# Variants of a minibinder against glycosyl transferase family 1

The target is a glycosyl transferase family 1 protein.

Target sequence: MNPKLGGVCQVLRNLNPYLIEQGINVEIVSLDDEHDDFGIHDNFVTHKIGYGKTSYQYQPKLVQWLNDNVSNFDYVIIHGLWQYPNLASYQSIKALKKQNKKVPKVIIMPHGMLDPYFQKAPERRLKALRNEIVWALIEKKCINNADGIFFTCDEEMRLAATTFPGYKPAKTVNVGLGIQPPPDNNESFKEAFYDKCPQIKSKKYFLFLSRIDEKKGVNLLINAYNELSDKNSNLPDLVIAGPLDTEYAKEMMKLASHNQKIHFTGMLKDKAKWGAFYNCDAYLLPSHQENFGIAIVEAMACKKPVLITKNINIWSEIIEGGAGWIANLEEKESLKNVLSDLLNYTEEELKLKGVKAFETYQSKFKIETCANNFIKTLKSI

Starting binder: YYEGKINVLDIIFYDPEFPGPLTEVDIKFIFKMYKLYKRLLRNGLTNPEQAGTAFLEQVGKEEEAEE

Backbone model:
């Protein structure tokens, strides 16, 4: 699967192997070029139809493939919105019903694409207009005629109902989203992390690990940390892990340049990523918006408490589990005050909060739990 | 496809717009969609099947002209 598919590829990698273990046949249709060789697990059949045209991804071969093949399936799950595959599926199934042929149940997973943030964000005004037009002409009908709409969390499901007029799905379900357990900790992970950040050796630190962009609240984090570090010599260092090749990342490095306790590592992968998670005191992601936040759940699976915002759609599950803290980015001093409160935790108190984060991961975000619920929900449709 | 199993099809597609930046291709597409929307409103056509057919016909004609 194409890396530009991002989080959807990861959802399928996490979920589909478990479905296969349960005796479910899973096949993928994508608009990738038929000669592309993107890494996905070889256990499922992939049908590469070819690139669509325009941002709508029109591909007439898709409708033909669906007309020839979709009646073989019990369920069709469409991952995303705003593009031709939803319309193509609607048309194909409607045509097959007219022919009295077997048709699958149709499920749409928006993956956060119905969040009102995307219609309101200033940098997205023309994309928002596009989506209003596609909604009115096409997507509303596809959504309202699907057999179910599957969401990754309760907040995603709630927000989706507020974005567009005439949203009237037949059924909506929170199926959750899970991640694979992290690899067991070992010394090679710490060593790999220290190779990327030698300055952190033998020091305590807070971890930010994400893309470095304005949505993630990186500037607010650096400003709050700078203010605290001027007054608190005991403050753990701050590690900022993410790609450094953007103009925004360079601005953030400049913003932090006078503070010797702030370290930019670049992107962390594999052993170095897990070394950073396993050896931090807490994970920090003060985002302005996040649908699921896989890295948050990865930190929790490493027994680390998390500092987040209510703008992260899984915040209520995290806080109810005792797994972290909430900062309110609308309140000027909130992030600084919450960071200051972390200094009042002993090492043992932080570890205990980390145990609660792990228990929350096991009960809410463990892939086996989420996949079992997904299968039960799928069968109920 | 395996007879006797539950068969699930995942349809995935490229979305360069989410969360990607707006491109010149997207601007061109938005204006095409707006023109189509205005024409459908004048004709009272709100059925998604008919709107989708009209949209696909418009896109197909422009792709043929560019080739």
């Amino acid at each position: 699967m194409n890396p530009k598919l991002g989080g959807v590829c990861q959802v399928l990698r996490n979920l589909n192997p478990y479905l296969i273990e349960q005796g479910i046949n899973v096949e993928i249709v994508s608009l990738d070029d038929e000669h592309d060789d993107f890494g996905i697990h070889d256990n499922f059949v992939t049908h590469k139809i070819g690139y669509g045209k325009t941002s709508y991804q029109y591909q007439p071969k898709l409708v033909q493939w669906l007309n020839d093949n979709v009646s073989n399936f019990d369920y069709v799950i469409i991952h995303g919105l705003w593009q031709y595959p939803n319309l193509a599926s609607y048309q194909s199934i409607k045509a097959l019903k007219k022919q009295n042929k077997k048709v699958p149940k149709v499920i749409i997973m928006p993956h956060g694409m119905l969040d009102p943030y995307f219609q309101k964000a200033p940098e997205r005004r023309l994309k928002a207009l596009r989506n209003e037009i596609v909604w009115a002409l096409i997507e509303k009908k596809c959504i309202n005629n699907a057999d179910g709409i599957f969401f990754t969390c309760d907040e995603e499901m709630r927000l989706a109902a507020t974005t567009f007029p005439g949203y009237k799905p037949a059924k909506t379900v929170n199926v959750g989203l899970g991640i694979q357990p992290p690899p067991d900790n070992n010394e090679s992970f710490k060593e790999a992390f220290y190779d990327k950040c030698p300055q952190i050796k033998s020091k305590k630190y807070f971890l930010f690990l994400s893309r470095i962009d304005e949505k993630k609240g990186v500037n607010l984090l650096i400003n709050a940390y700078n203010e605290l570090s001027d007054k608190n010599s005991n403050l753990p260092d701050l590690v900022i892990a993410g790609p450094l090749d953007t103009e925004y990342a360079k601005e953030m490095m400049k913003l932090a340049s006078h503070n010797q306790k702030i370290h930019f590592t670049g992107m962390l992968k594999d052993k170095a990523k897990w070394g950073a998670f396993y050896n931090c005191d807490a994970y920090l992601l003060p985002s302005h918006q996040e649908n699921f936040g896989i890295a948050i759940v990865e930190a929790m699976a490493c027994k680390k408490p998390v500092l987040i915002t209510k703008n992260i759609n899984i915040w209520s599950e995290i806080i109810e589990g005792g797994a972290g803290w909430i900062a309110n980015l609308e309140e000027k001093e909130s992030l600084k005050n919450v960071l200051s409160d972390l200094l009042n935790y002993t090492e043992e108190e932080l570890k205990l909060k980390g145990v609660k984060a792990f228990e929350t991961y096991q009960s809410k975000f463990k892939i086996e739990t989420c996949a079992n619920n997904f299968i039960k929900t799928l069968k109920s449709i | 496809y395996y007879e006797g199993k539950i068969n699930v099809l995942d349809i995935i597609f490229y979305d360069p717009e989410f969360p990607g930046p707006l491109t010149e291709v997207d601007i061109k597409f938005i204006f095409k969609m707006y023109k189509l929307y205005k024409r459908l409103l004048r004709n009272g056509l709100t059925n998604p099947e008919q709107a989708g057919t009209a949209f696909l016909e418009q896109v197909g004609k422009e792709e043929e002209a560019e080739e």

All structures and outcomes here are computed predictions, and none has been confirmed by experiment.

## Step 1: I27M and F29L

The mutations I27M and F29L, in the binder's first helix, are predicted to be tolerated. Methionine rests against target L126 as isoleucine does. Leucine gives up the aromatic contact with target Y56 and only grazes target T54, suggesting that the ring is dispensable. The starting design remains the template, the best design so far and the basis of the next step.

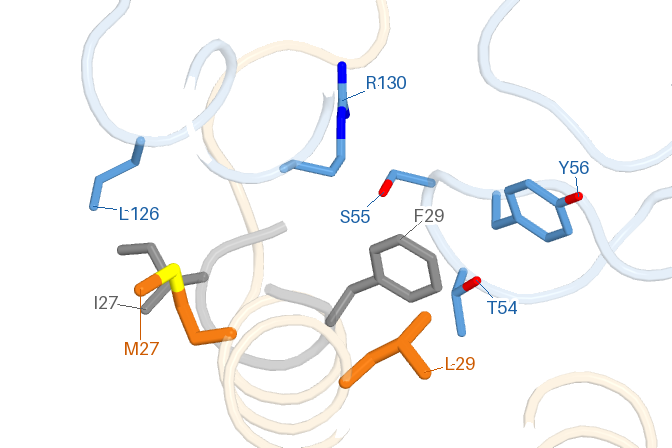
I27M and F29L near target T54, Y56 and L126, with old side chains gray, new ones orange and target residues blue. These views use one predicted model apiece and draw its polar contacts as dashes; the text goes by what most predictions agree on, which may be fewer bonds.

## Step 2: F18L and M33Y

Combining F18L with M33Y makes no appreciable difference in silico. Binder loop residue 18 trades target M113 and F118 for target L5, another hydrophobic partner. In the first helix, tyrosine loses methionine's packing against target I133 and V134. Neither mutation is kept.

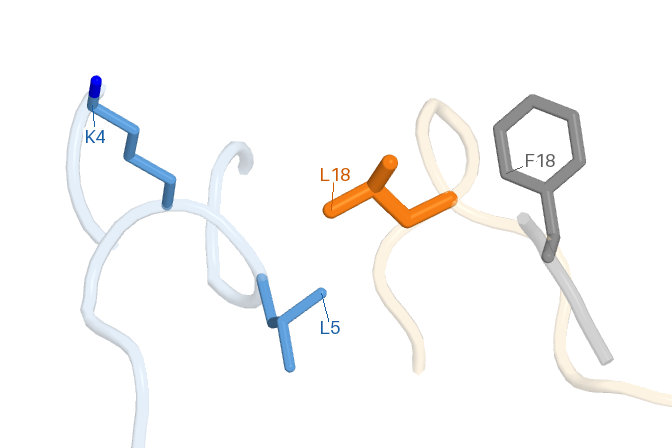
F18L beside target K4 and L5, with the old binder superimposed on the new pose.

## Step 3: V25R and G60A

With V25R and G60A, the design is expected to be a stronger binder. In the second helix, alanine reaches target K53 and Y58, where glycine has no lasting contact. In the first, valine merely brushes target T54, and arginine finds no steady partner. Alanine's added methyl group and preference for helices may explain the gain, although the mutations are not tested separately. Both enter the template.

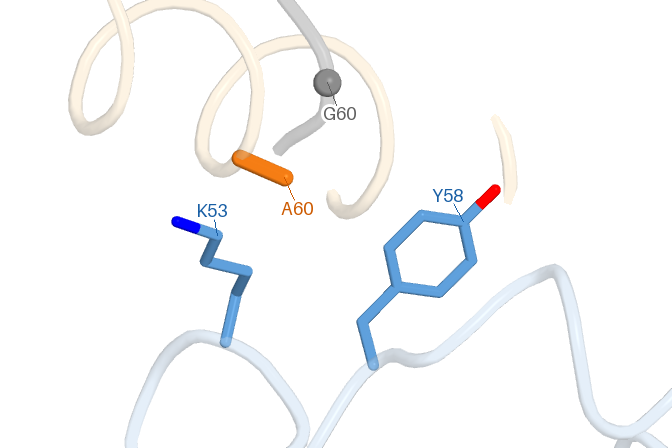
G60A with target K53 and Y58.

## Step 4: Y2I and I6T

Y2I and I6T, in the binder's N-terminal loop, are predicted to be neutral together. Isoleucine at position 2 touches target N25, replacing tyrosine's broader packing and its hydrogen bonds to target Q22 and K379. Threonine loses target I24 but retains contact with target Y75 and the backbone hydrogen bond to N25, which needs no particular side chain. The template is unchanged.

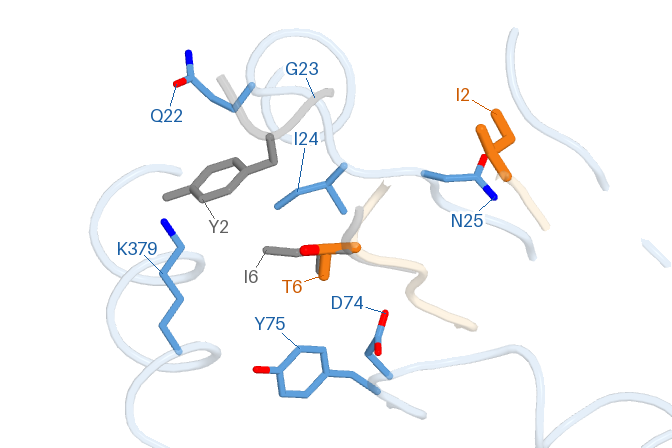
Y2I and I6T among target Q22, I24, N25, Y75 and K379.

## Step 5: E17F and E49K

The variant carrying E17F and E49K underperforms in silico. In the binder's central loop, phenylalanine packs against target M113 and F118 but forfeits glutamate's salt bridge to target R124. In the second helix, lysine loses the contact with target Y90 and the salt bridge to target K141. Repulsion between the lysines is a plausible cause, though either mutation could contribute. Both are dropped.

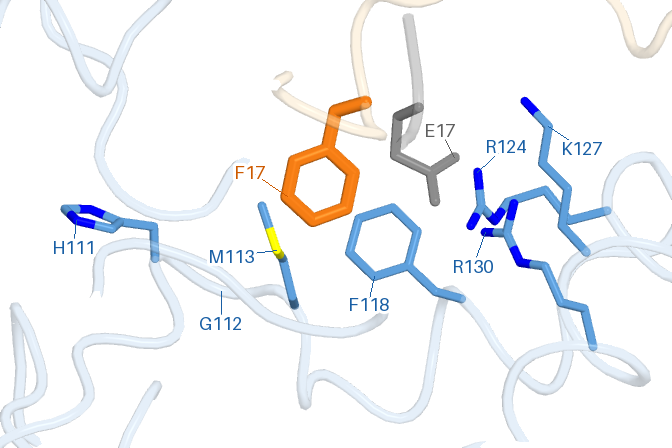
E17F near target M113, F118 and R124.

## Step 6: G20Q and E49D

G20Q with E49D is predicted to be tolerated. Binder loop residue 20 keeps its backbone hydrogen bond to target K127. The shorter aspartate loses target Y90 and scarcely reaches target K141, so that salt bridge appears optional, and avoiding a positive charge may matter more. The template stands.

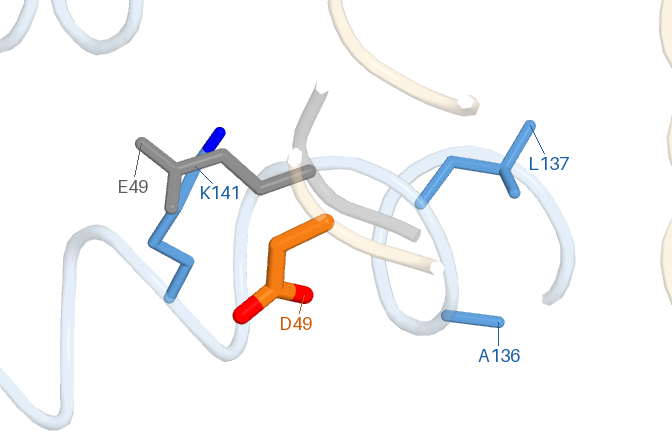
E49D near target L137 and K141, with the old binder overlaid on the new pose.

## Step 7: I11T and E49R

Together, I11T and E49R are predicted to be severely damaging. In the template, the binder's strand residue I11 packs against target V76, I78 and P85, while its backbone pairs with target I77 and H79. The variant cannot be placed reliably, so its contacts are unknown. Threonine may be too small and polar for this hydrophobic site, and arginine may repel target K141. Neither is carried forward.

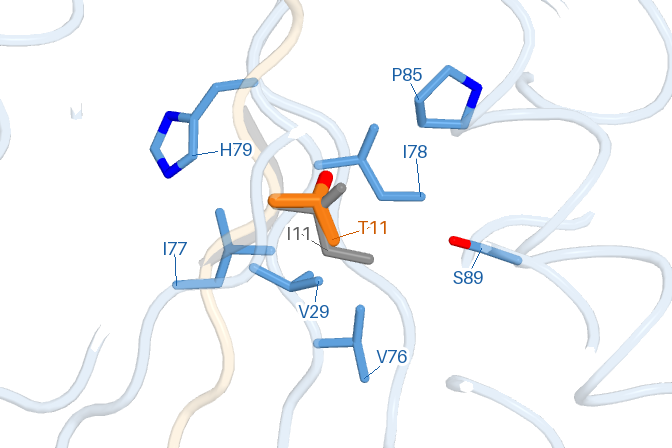
I11T among target V76, I77, I78, H79 and P85.

## Step 8: L9P and F29W

A weaker binder is expected from L9P and F29W. Binder L9 lies against target V29, W65, F73 and V76 and forms backbone hydrogen bonds with target Y75 and I77, while binder F29 touches target T54 and Y56. No dependable pose emerges for the variant. Proline lacks an amide hydrogen and probably disrupts strand pairing, though tryptophan's bulk may also count. The template is retained.

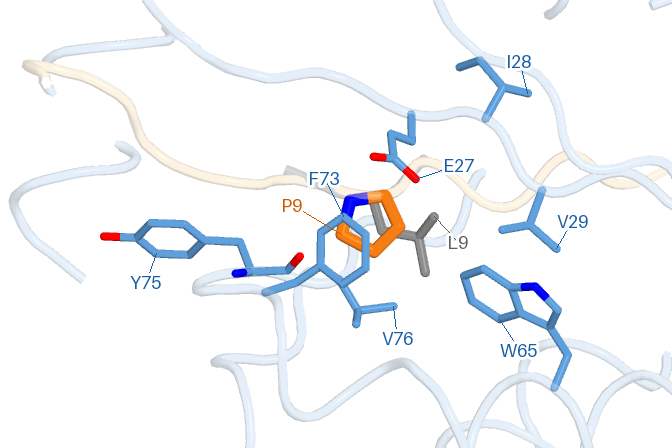
L9P surrounded by target V29, W65, F73, Y75 and V76.

## Step 9: Y1P and E17M

The design with Y1P and E17M outperforms the template by a wide margin in silico. The binder's first residue shifts from target Q22 and G23 to N72. Residue 17 leaves target F118 and R124, packs against target S55 and R130, and makes a backbone hydrogen bond to target K127. Nearby, binder Y14 and D15 gain hydrogen bonds to target Q57 and Q83, respectively. A flexible, uncharged side chain may let the loop settle better, but proline's share is unresolved. Both mutations join the template.

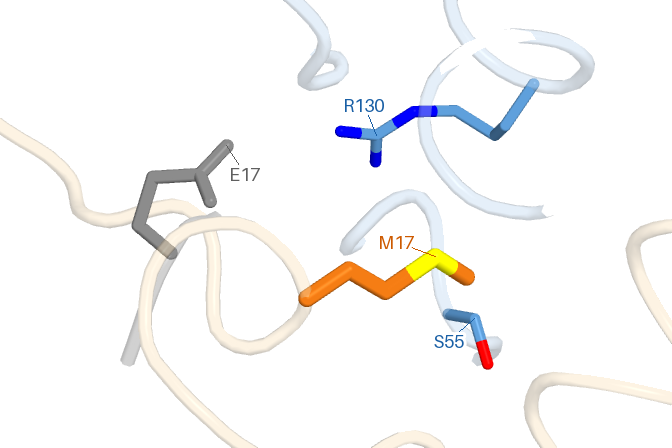
E17M beside target S55 and R130, with the old binder superimposed on the new pose.

## Step 10: I6T and M17L

Predicted binding is about the same after I6T and M17L. Leucine reproduces methionine's contacts with target S55, R130 and K127, so the sulfur seems unnecessary. Threonine loses target K379 but again preserves the backbone bond to target N25. The template keeps I6 and M17.

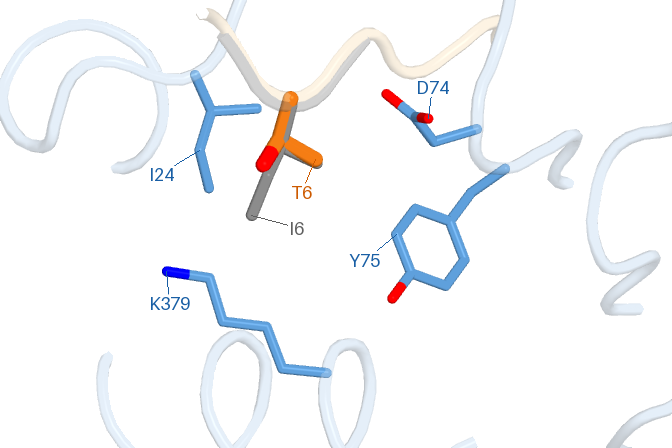
I6T with target I24, Y75 and K379.

## Step 11: N7S and L22H

The N7S and L22H variant is expected to be a much weaker binder. In the strand, serine keeps the backbone pairing with target D74 and Y75, but exchanges asparagine's hydrogen bond to target N25 for bonds to target N72 and D74. In the loop, histidine touches target L126 and K127 as leucine does. These modest changes do not readily explain so large a loss, although histidine's polarity may suit the patch poorly. Both mutations are discarded.

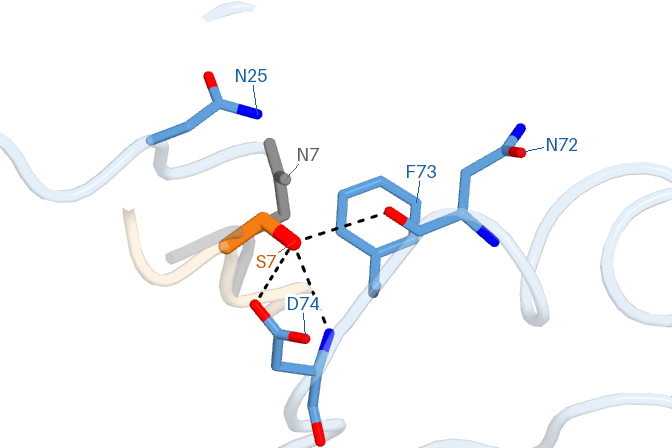
N7S near target N25, N72, F73 and D74.

## Step 12: M33L and G52F

M33L with G52F is predicted to be advantageous. Leucine keeps target R130 and I133 while losing V134. In the second helix, where glycine has no steady partner, phenylalanine reaches target Y56, L87 and I138. Binder E49 also gains a salt bridge to target K94. Filling hydrophobic space with the ring is the likeliest explanation, though no variant isolates it. The template takes both mutations.

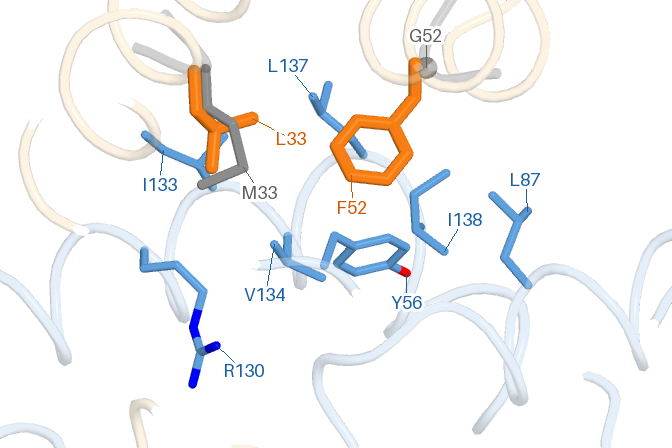
M33L and G52F among target Y56, L87, R130, I133 and I138.

## Step 13: F13W and F29M

In silico, F13W with F29M performs on a par with the template. Just beyond the binder's strand, tryptophan keeps phenylalanine's contacts, including target I78, L81 and P85, and adds target L31 and a hydrogen bond to target Q83. Methionine holds target T54 but loses S55 and Y56. Gains and losses may cancel, or each may be small. Neither mutation is adopted.

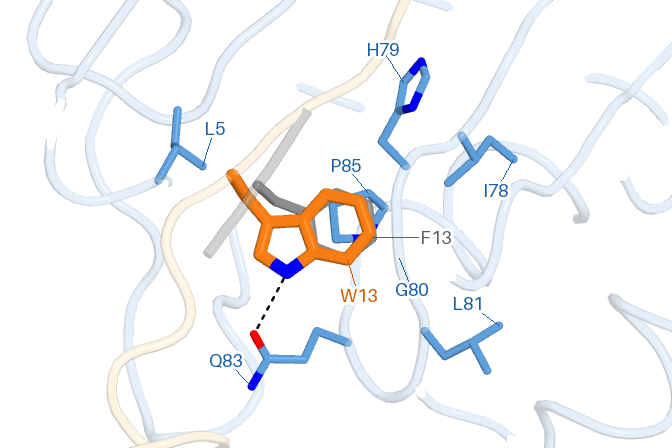
F13W with target I78, L81, Q83 and P85.

## The resulting design

The best design comes from step 12 and carries Y1P, E17M, V25R, M33L, G52F and G60A. It is expected to be a far stronger binder than the starting design, and its interface is modelled with confidence.

Final sequence: PYEGKINVLDIIFYDPMFPGPLTERDIKFIFKLYKLYKRLLRNGLTNPEQAFTAFLEQVAKEEEAEE

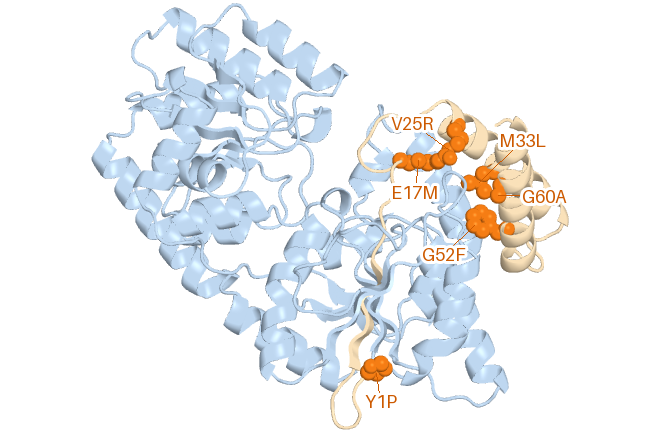
The final complex, with the target pale blue, the binder pale orange and side chains that differ from the start as orange spheres.

## What this target wants from a binder

The predictions favor a binder strand, residues 7 to 12, whose backbone pairs with target N25 to V29 and D74 to H79. Hydrophobic side chains at binder positions 9 and 11 pack alongside it, followed by an aromatic ring at 13. The best designs also retain N7 and L22, and pair P1 with methionine or leucine at 17.

On the binder's helices, the favored pattern places phenylalanine at 52 against target Y56, L87 and I138, alanine at 60 near target K53, and an acidic residue at 49 near target K141. Binder positions 2, 6, 18, 20, 27, 29 and 33 appear more permissive.

The predictions disfavor proline within the strand, a small polar residue at 11, a positive charge at 49, and the combination of N7S and L22H. Each of these cautions is inferred from paired mutations.